Mutating a minibinder against a Streptomyces CdiI domain protein

The target was a CdiI immunity protein domain-containing protein from Streptomyces.

Target sequence: MSERTCAEIQRTERDHGDSWAGLGDGLWDGSVEAALRHYRAFLRQPGRYLDLCFAFSPHPESSLVDVANARDILQEALHALPQPSRAELGRVVARLDAELRHRTLPDPHAYRHLRWHGEWWHRRLYDGEFRW

Starting binder: HYSMPMLRMLLWDIAEGNPEAVEIALIVVLGLRPFVSARNRLGMVKRHYRMFKRKGLLSEEAKKRLEELIERVKELAKEEAEEEEEEAGQ

Predicted starting complex, target first:
């Protein structure tokens, strides 16, 4: 991403950052960069289908990273950024989204739950979930 | 063993009206402490609450439970920040 877009992201994080008392947009210093890093790391896992709890960290607890949470953060950034930076981030995210869609299945049970009304990335079926 | 996906699914359970899910979510928030920042945990809860409200998905009872969870997680995050300052001051 360009230096301008990186600077606009940092400004957006500051403008939408919150004190502990606030209900801001859920962004904070470095949150968008971390979200991109986590999304990319999650997609680097091997295999045709993605395992939701996959880890790239040497720590056994790295399964604590949640791709859907990372994508939610990116969505908040996309909503907050002005053009042309929104489009630039959007193209980066779109490439990652294409891989996530390709390496998951639609969740066949989502229609019975409130998450049916959520974003598409909340409605995916991951490896291990369809091996039962 | 606690995870962020587990916390996320509990937030959906609270929205769907499961009264027990609030206390379980607090247990998960506490169990994630060594590995996931307070800001990330609080951020997840706040983003889901905002999204649920925007989409009109919450009964009045579910709304109150999520607001309770947010306030409890804010308190935990403040306590964690204060503990970190005390340790850093040593």
């Amino acid at each position: 991403m360009s230096e301008r877009t990186c600077a606009e992201i940092q400004r957006t994080e500051r403008d939408h950052g919150d004190s502990w008392a606030g209900l801001g947009d859920g962004l904070w210093d470095g949150s968008v960069e971390a979200a991109l890093r986590h999304y990319r790391a999650f997609l680097r896992q091997p295999g045709r289908y993605l395992d939701l709890c996959f880890a790239f960290s040497p720590h056994p607890e790295s399964s604590l990273v949640d791709v859907a949470n990372a994508r939610d953060i990116l969505q908040e950034a996309l909503h907050a950024l002005p053009q042309p930076s929104r489009a630039e981030l959007g193209r980066v995210v779109a490439r990652l989204d294409a891989e996530l869609r390709h390496r998951t299945l639609p969740d066949p049970h989502a229609y019975r739950h409130l998450r049916w009304h959520g974003e598409w990335w909340h409605r995916r079926l991951y490896d291990g979930e369809f091996r039962w | 063993h606690y995870s962020m996906p587990m916390l996320r699914m509990l937030l959906w359970d609270i929205a769907e009206g499961n009264p027990e899910a609030v206390e379980i979510a607090l247990i998960v928030v506490l169990g994630l402490r060594p590995f996931v920042s307070a800001r990330n945990r609080l951020g997840m809860v706040k983003r889901h609450y905002r999204m649920f409200k925007r989409k009109g998905l919450l009964s009045e009872e579910a709304k109150k439970r999520l607001e309770e969870l947010i306030e409890r997680v804010k308190e935990l995050a403040k306590e964690e920040a204060e503990e970190e300052e005390e340790e850093a001051g040593q």

All structures and outcomes below were computed by a model, and none was tested experimentally.

Step 1 made p.Tyr2Asn, in a binder loop where tyrosine only grazed target Leu64. The mutation was predicted to be neutral and was not kept. Asparagine lay against target Cys53, Leu64 and Val65 and hydrogen-bonded to the Val65 backbone, but these contacts brought no evident advantage.

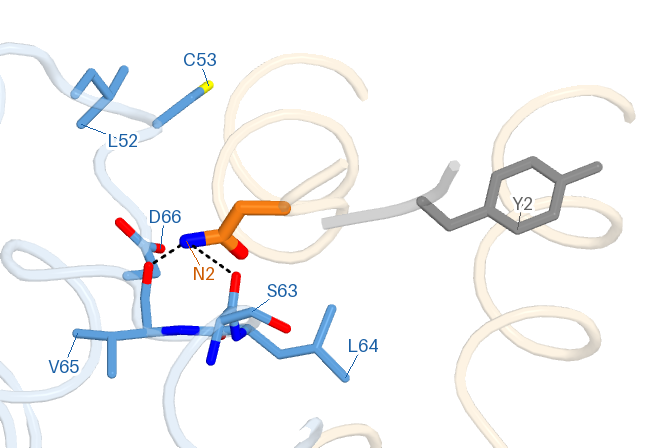
p.Tyr2Asn near target Cys53, Leu64 and Val65, overlaid on the new pose, with the old side chain gray, the new one orange and target residues blue. Here and below, any dashes link polar atoms that lie close in one sampled model; the text goes by what most predictions agree on, which may be fewer bonds.

Step 2 tried p.Glu16Tyr in the binder's first helix. Glutamate had touched target His113 and Leu114 and hydrogen-bonded to the Leu114 backbone. Computed binding went down. The model could not place the variant reliably; a bulky ring probably could not reproduce the carboxylate's bond.

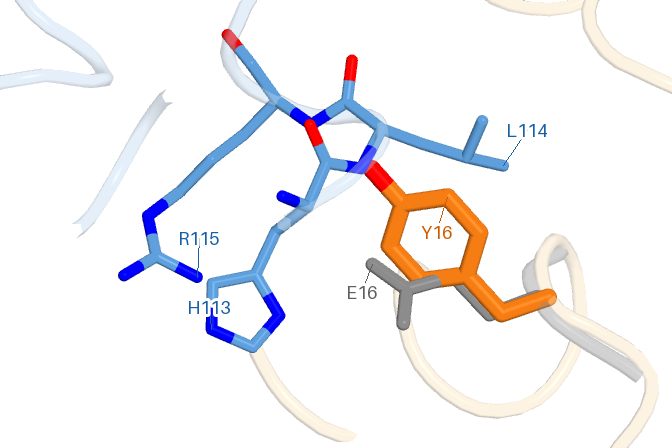
p.Glu16Tyr overlaid on the earlier pose, near target His113, Leu114 and Arg115.

Step 3 tested p.Glu16Tyr/p.Leu57Ser, also replacing a loop leucine that rested on target Leu114 and His117. The pair was disfavored by the calculation. Its pose was uncertain, and since p.Glu16Tyr had already lost alone, serine's effect remained unknown.

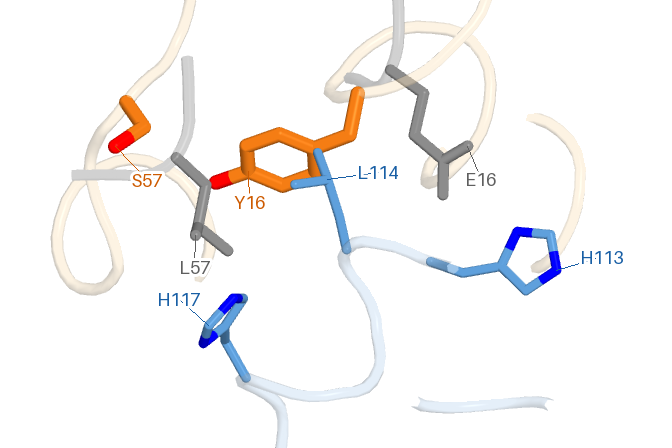
p.Glu16Tyr/p.Leu57Ser overlaid on the earlier pose, near target His113, Leu114 and His117.

Step 4 made p.Ala38Leu/p.Arg47Glu in the binder's third helix. Ala38 had brushed target Trp20, while Arg47 hydrogen-bonded to target Asn69 and the Gly26 backbone and lay against Asp72, Ile73 and Glu76. A large predicted loss followed. No dependable pose emerged; a negative charge beside target carboxylates was a plausible cause, though not isolated.

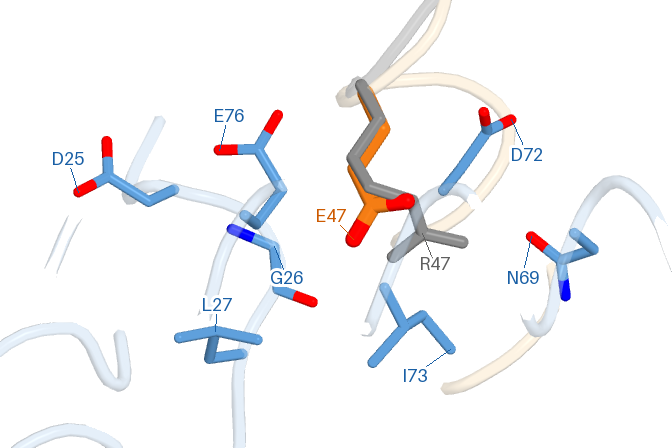
p.Arg47Glu overlaid on the earlier pose, near target Asn69, Asp72 and Glu76.

Step 5, p.Glu16Asp/p.Leu32Met, changed the glutamate bonded to target Leu114 and a second-helix leucine touching target Leu64. The variant was inferior by the score. Its placement was unclear. Aspartate may have been too short to reach the backbone, but methionine could also have contributed.

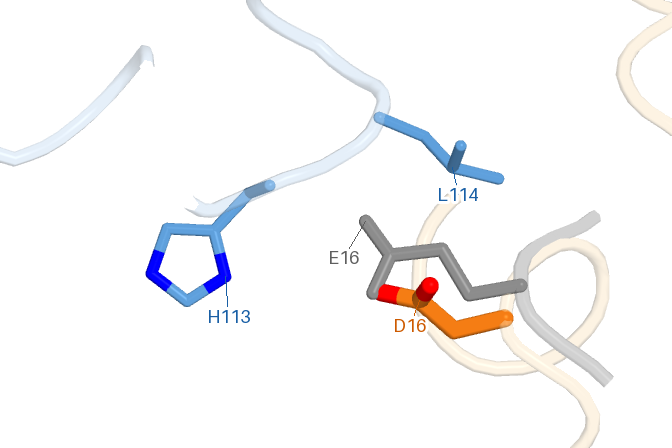
p.Glu16Asp with target His113 and Leu114.

Step 6 introduced p.Tyr2His/p.Phe35Val/p.Arg47Val. Besides Tyr2 and Arg47, this replaced a loop phenylalanine lying on target Glu61 and Leu64. Computed binding fell sharply. The pose was unresolved, perhaps partly because valine had neither arginine's reach nor its hydrogen-bond donors.

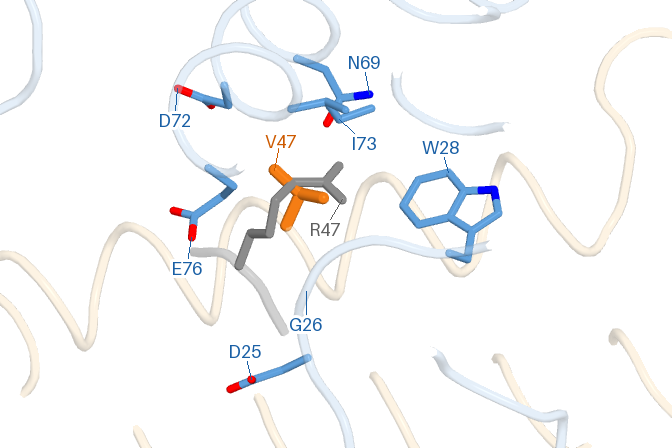
p.Arg47Val with target Gly26, Asn69, Asp72 and Glu76.

Step 7 combined p.Phe35Leu/p.Arg47Glu, again altering the binder's contacts with target Leu64 and the acidic patch around Asn69. This was predicted to be strongly deleterious. With no trustworthy pose, suspicion fell on the charge reversal shared with step 4.

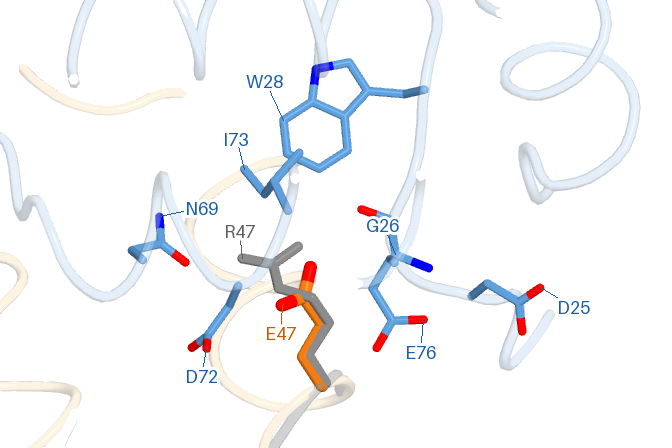
p.Arg47Glu overlaid on the earlier pose, near target Asp25, Asp72 and Glu76.

Step 8 made p.Trp12Asp/p.Asn40Gln. The first-helix tryptophan had covered target Leu114 and Arg115, and the third-helix asparagine had touched target Trp28 and hydrogen-bonded to Asn69. The calculation strongly disfavored the pair. Docking was uncertain; losing the aromatic surface or lengthening the amide could each have mattered.

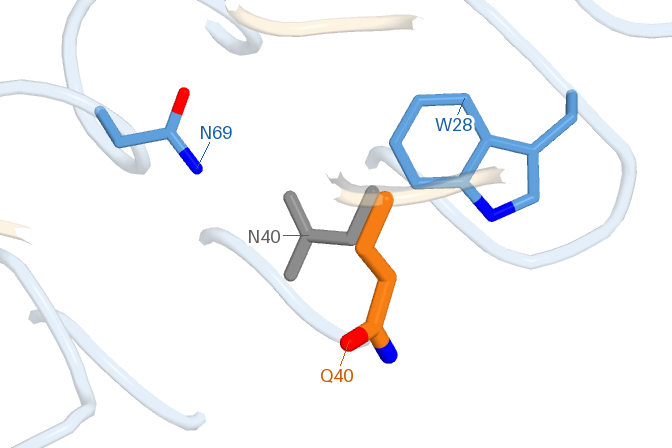
p.Asn40Gln overlaid on the earlier pose, near target Trp28 and Asn69.

Step 9 tried p.Glu16Gly/p.Leu32Tyr/p.Arg50Met, revisiting the partners of target Leu114 and Leu64 and replacing a third-helix arginine salt-bridged to target Asp25 and Glu76. The predicted loss was large. No reliable complex resulted. Methionine could not form salt bridges and glycine tends to weaken helices, but the effects were inseparable.

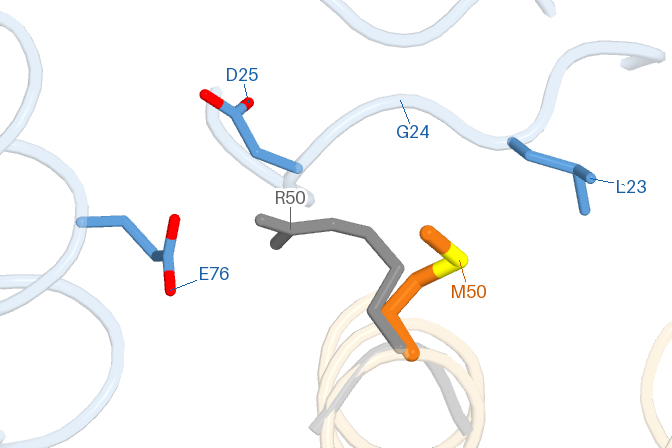
p.Arg50Met with target Asp25 and Glu76.

Step 10 tested p.Asn40Ala/p.Arg47Phe/p.Lys55Trp. Asn40 and Arg47 had both hydrogen-bonded to target Asn69, and Lys55 to the backbone of target His117. Computed binding went down. The pose was indeterminate, and trading these polar groups for hydrophobic ones presumably sacrificed their bonds.

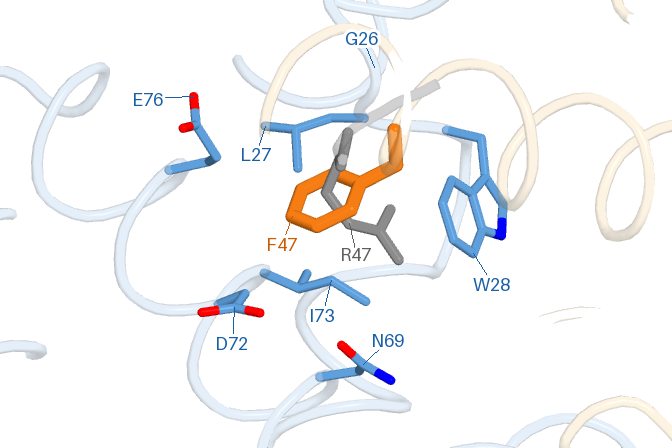
p.Arg47Phe with target Asn69, Asp72, Ile73 and Glu76.

Step 11 made p.Pro5Lys/p.Trp12Tyr/p.Glu82Ala. Pro5 had touched target Leu52 and Asp66, Trp12 had covered target Leu114 and Arg115, and fourth-helix Glu82 had no lasting partner. The result was a large predicted gain, and this variant became the running best. Lys5 formed a salt bridge with target Glu129. Tyr12 kept tryptophan's contacts, added target Gly118 and His122, and hydrogen-bonded to His122, which binder His48 now also touched. Ala82 made no steady contact. The new polar bonds probably outweighed the packing lost by binder Arg8 and Glu16, although no mutation was tested alone.

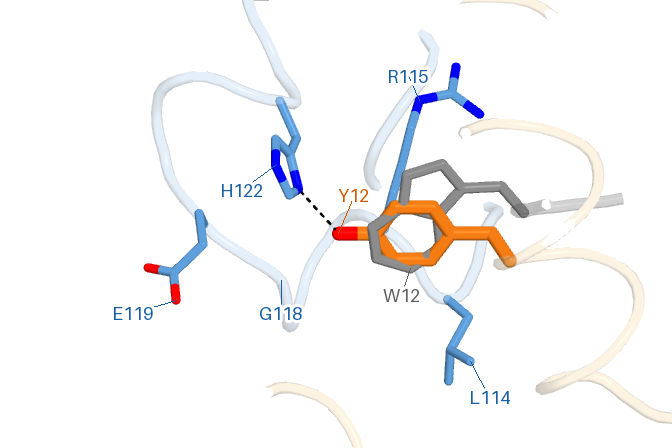
p.Trp12Tyr with target Leu114, Arg115, Gly118 and His122.

Step 12, p.Tyr12Phe, removed only the hydroxyl from the ring bonded to target His122. The variant was far inferior by the score. Phenylalanine retained target Leu114 and Arg115 but lost Gly118 and His122, and binder Arg8 and His48 also lost His122. The hydroxyl therefore appeared to anchor this whole patch.

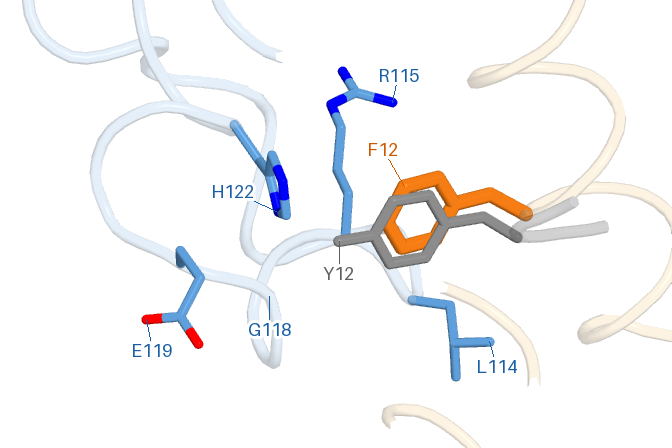
p.Tyr12Phe with target Leu114, Arg115 and His122.

Step 13 introduced p.Arg8Asn/p.Arg50Tyr. Arg8 had salt-bridged to target Asp66 and touched His122, while Arg50 paired with target Asp25 and Glu76. Computed binding dropped steeply. The model found no convincing pose, plausibly because neutral side chains could not replace those charge pairs.

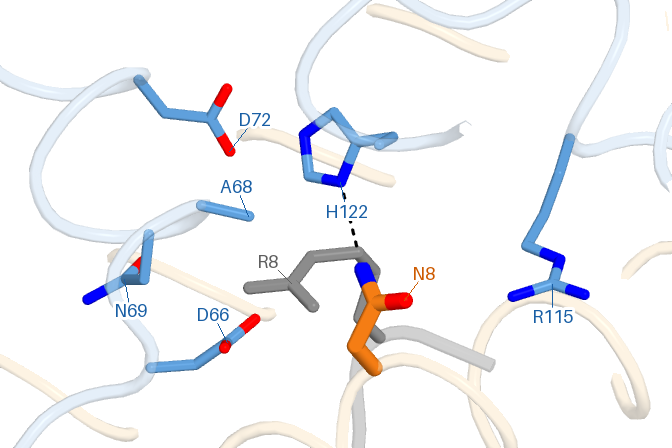
p.Arg8Asn with target Asp66 and His122.

Step 14 made p.Leu42Arg/p.Leu57Lys. Leu42 had only skimmed target Trp20, whereas Leu57 rested on target Leu114 and His117. The pair was predicted to be strongly deleterious. Arg42 found no stable partner, Lys57 met target Trp116 instead, and binder Tyr12 lost target Leu114. Despite added contacts from binder Met4 and Lys5, charge may have disrupted the hydrophobic cluster around target Leu114.

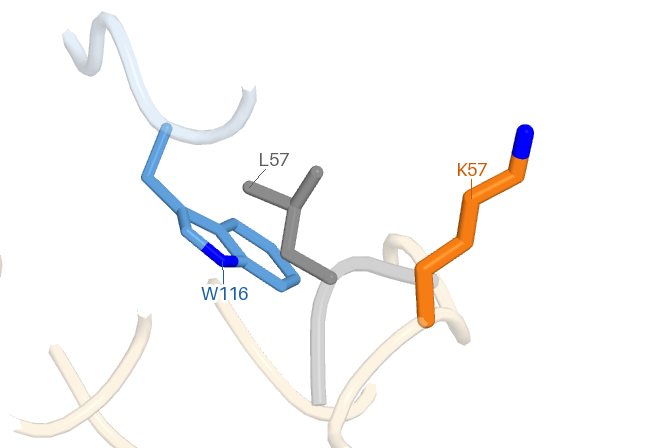
p.Leu57Lys near target Trp116, with the old binder overlaid on the new pose.

Step 15 tried p.Arg47Lys, retaining the positive charge on the side chain bonded to target Gly26 and Asn69. A large predicted loss resulted. Lysine touched target Gly26, Ile73 and Glu76 but made neither hydrogen bond, and binder Asn40 lost target Trp28. Charge alone seemed insufficient: arginine's branched guanidinium could bridge partners that no tested replacement was seen to bridge.

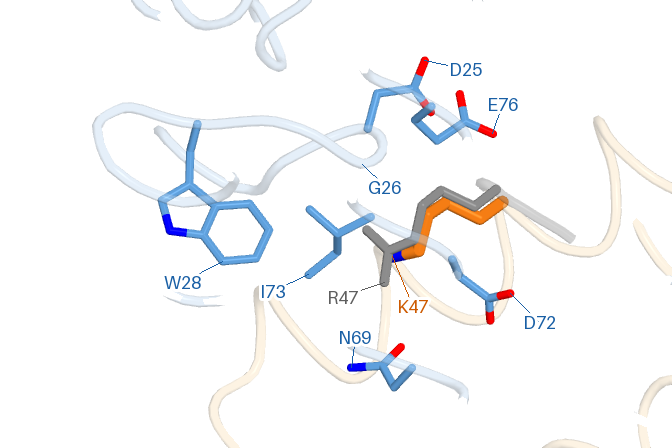
p.Arg47Lys with target Gly26, Asn69, Ile73 and Glu76.

Step 16 tested p.Arg54Tyr/p.Lys74Glu. Third-helix Arg54 had salt-bridged to target Glu76 and hydrogen-bonded to His79, while fourth-helix Lys74 touched target Ala21. The calculation disfavored the variant. Tyr54 held no steady contact and Glu74 only grazed target Gly22 and Leu23. Removing positive charge opposite an acidic surface was a likely cost.

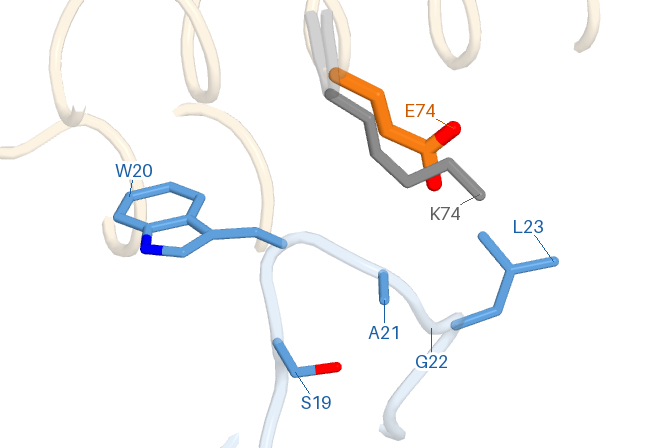
p.Lys74Glu with target Ala21, Gly22 and Leu23.

Step 17 made p.Phe35Tyr/p.Ser59Asn in the binder's loops. Phe35 had lain on target Leu64, and Ser59 had no regular partner. Computed binding went up, and both mutations entered the running best. Neither new residue touched the target consistently, but binder Lys55 gained a salt bridge with target Glu119, suggesting an indirect effect.

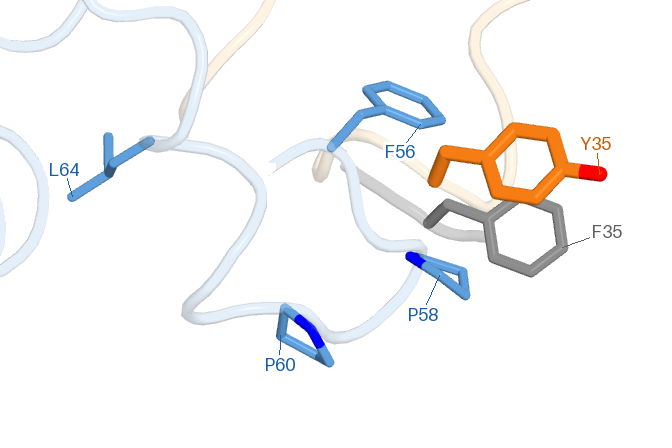
p.Phe35Tyr with target Pro60 and Leu64.

Step 18 combined p.Lys46Arg/p.Leu57Val/p.Lys74Glu. Lys46 had salt-bridged to target Asp18, Leu57 had touched target Leu114 and His117, and Lys74 had brushed target Gly22. This variant was inferior by the score. Arg46 lay on target Leu23 without the salt bridge, the shorter Val57 kept only target Leu114, and Glu74 skimmed target Trp20. Binder Arg54 and Lys55 also lost contacts, and together these losses probably outweighed gains elsewhere.

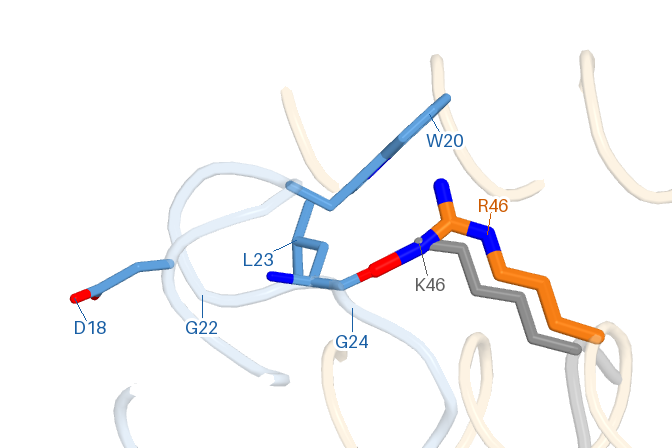
p.Lys46Arg with target Asp18 and Leu23.

Step 19 made p.Arg39Lys, where the third-helix arginine lay against target Trp28. The mutation was predicted to be beneficial and joined the running best. Lysine kept that contact, and binder Lys78 newly reached target Trp20. The slimmer side chain may have let the binder settle differently, but the contacts did not clearly explain the gain.

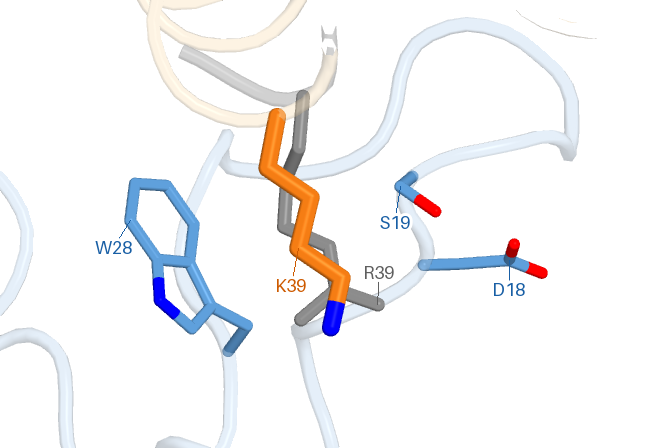
p.Arg39Lys with target Asp18, Ser19 and Trp28.

The best design overall carried p.Pro5Lys/p.Trp12Tyr/p.Phe35Tyr/p.Arg39Lys/p.Ser59Asn/p.Glu82Ala. It was far superior to the start by the score, and its interface was predicted with confidence.

Final binder: HYSMKMLRMLLYDIAEGNPEAVEIALIVVLGLRPYVSAKNRLGMVKRHYRMFKRKGLLNEEAKKRLEELIERVKELAKEEAAEEEEEAGQ

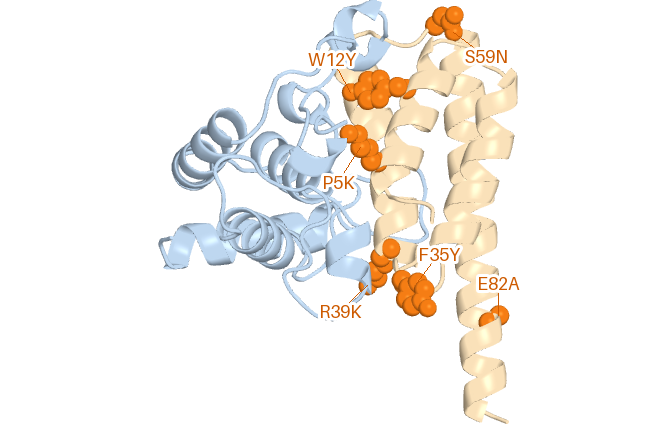
The final complex, with the target pale blue, the binder pale orange and side chains differing from the start as orange spheres.

The predictions favored a binder that met this target's acidic residues with long, positive side chains. Binder Arg47, bonded to target Gly26 and Asn69, had the clearest support, since even lysine was disfavored there. Binder Arg50 and Arg54 paired with target Glu76, while binder Lys5, Arg8 and Lys55 paired with target Glu129, Asp66 and Glu119 respectively, although these positions were changed only in combinations. At binder position 39, beside target Trp28, lysine was preferred to arginine.

Around target Leu114 and His122, the calculation favored tyrosine at binder position 12, with both ring and hydroxyl, glutamate at 16 and, less certainly, leucine at 57. Binder Met4, Tyr35 and Val36 covered the target's Leu64 region in the final model, and the fourth helix rested on target Trp20. The predictions argued against replacing Arg47, removing the Tyr12 hydroxyl or putting a bulky ring at position 16, and more tentatively against stripping positive charge from the binding face or shortening or charging Leu57.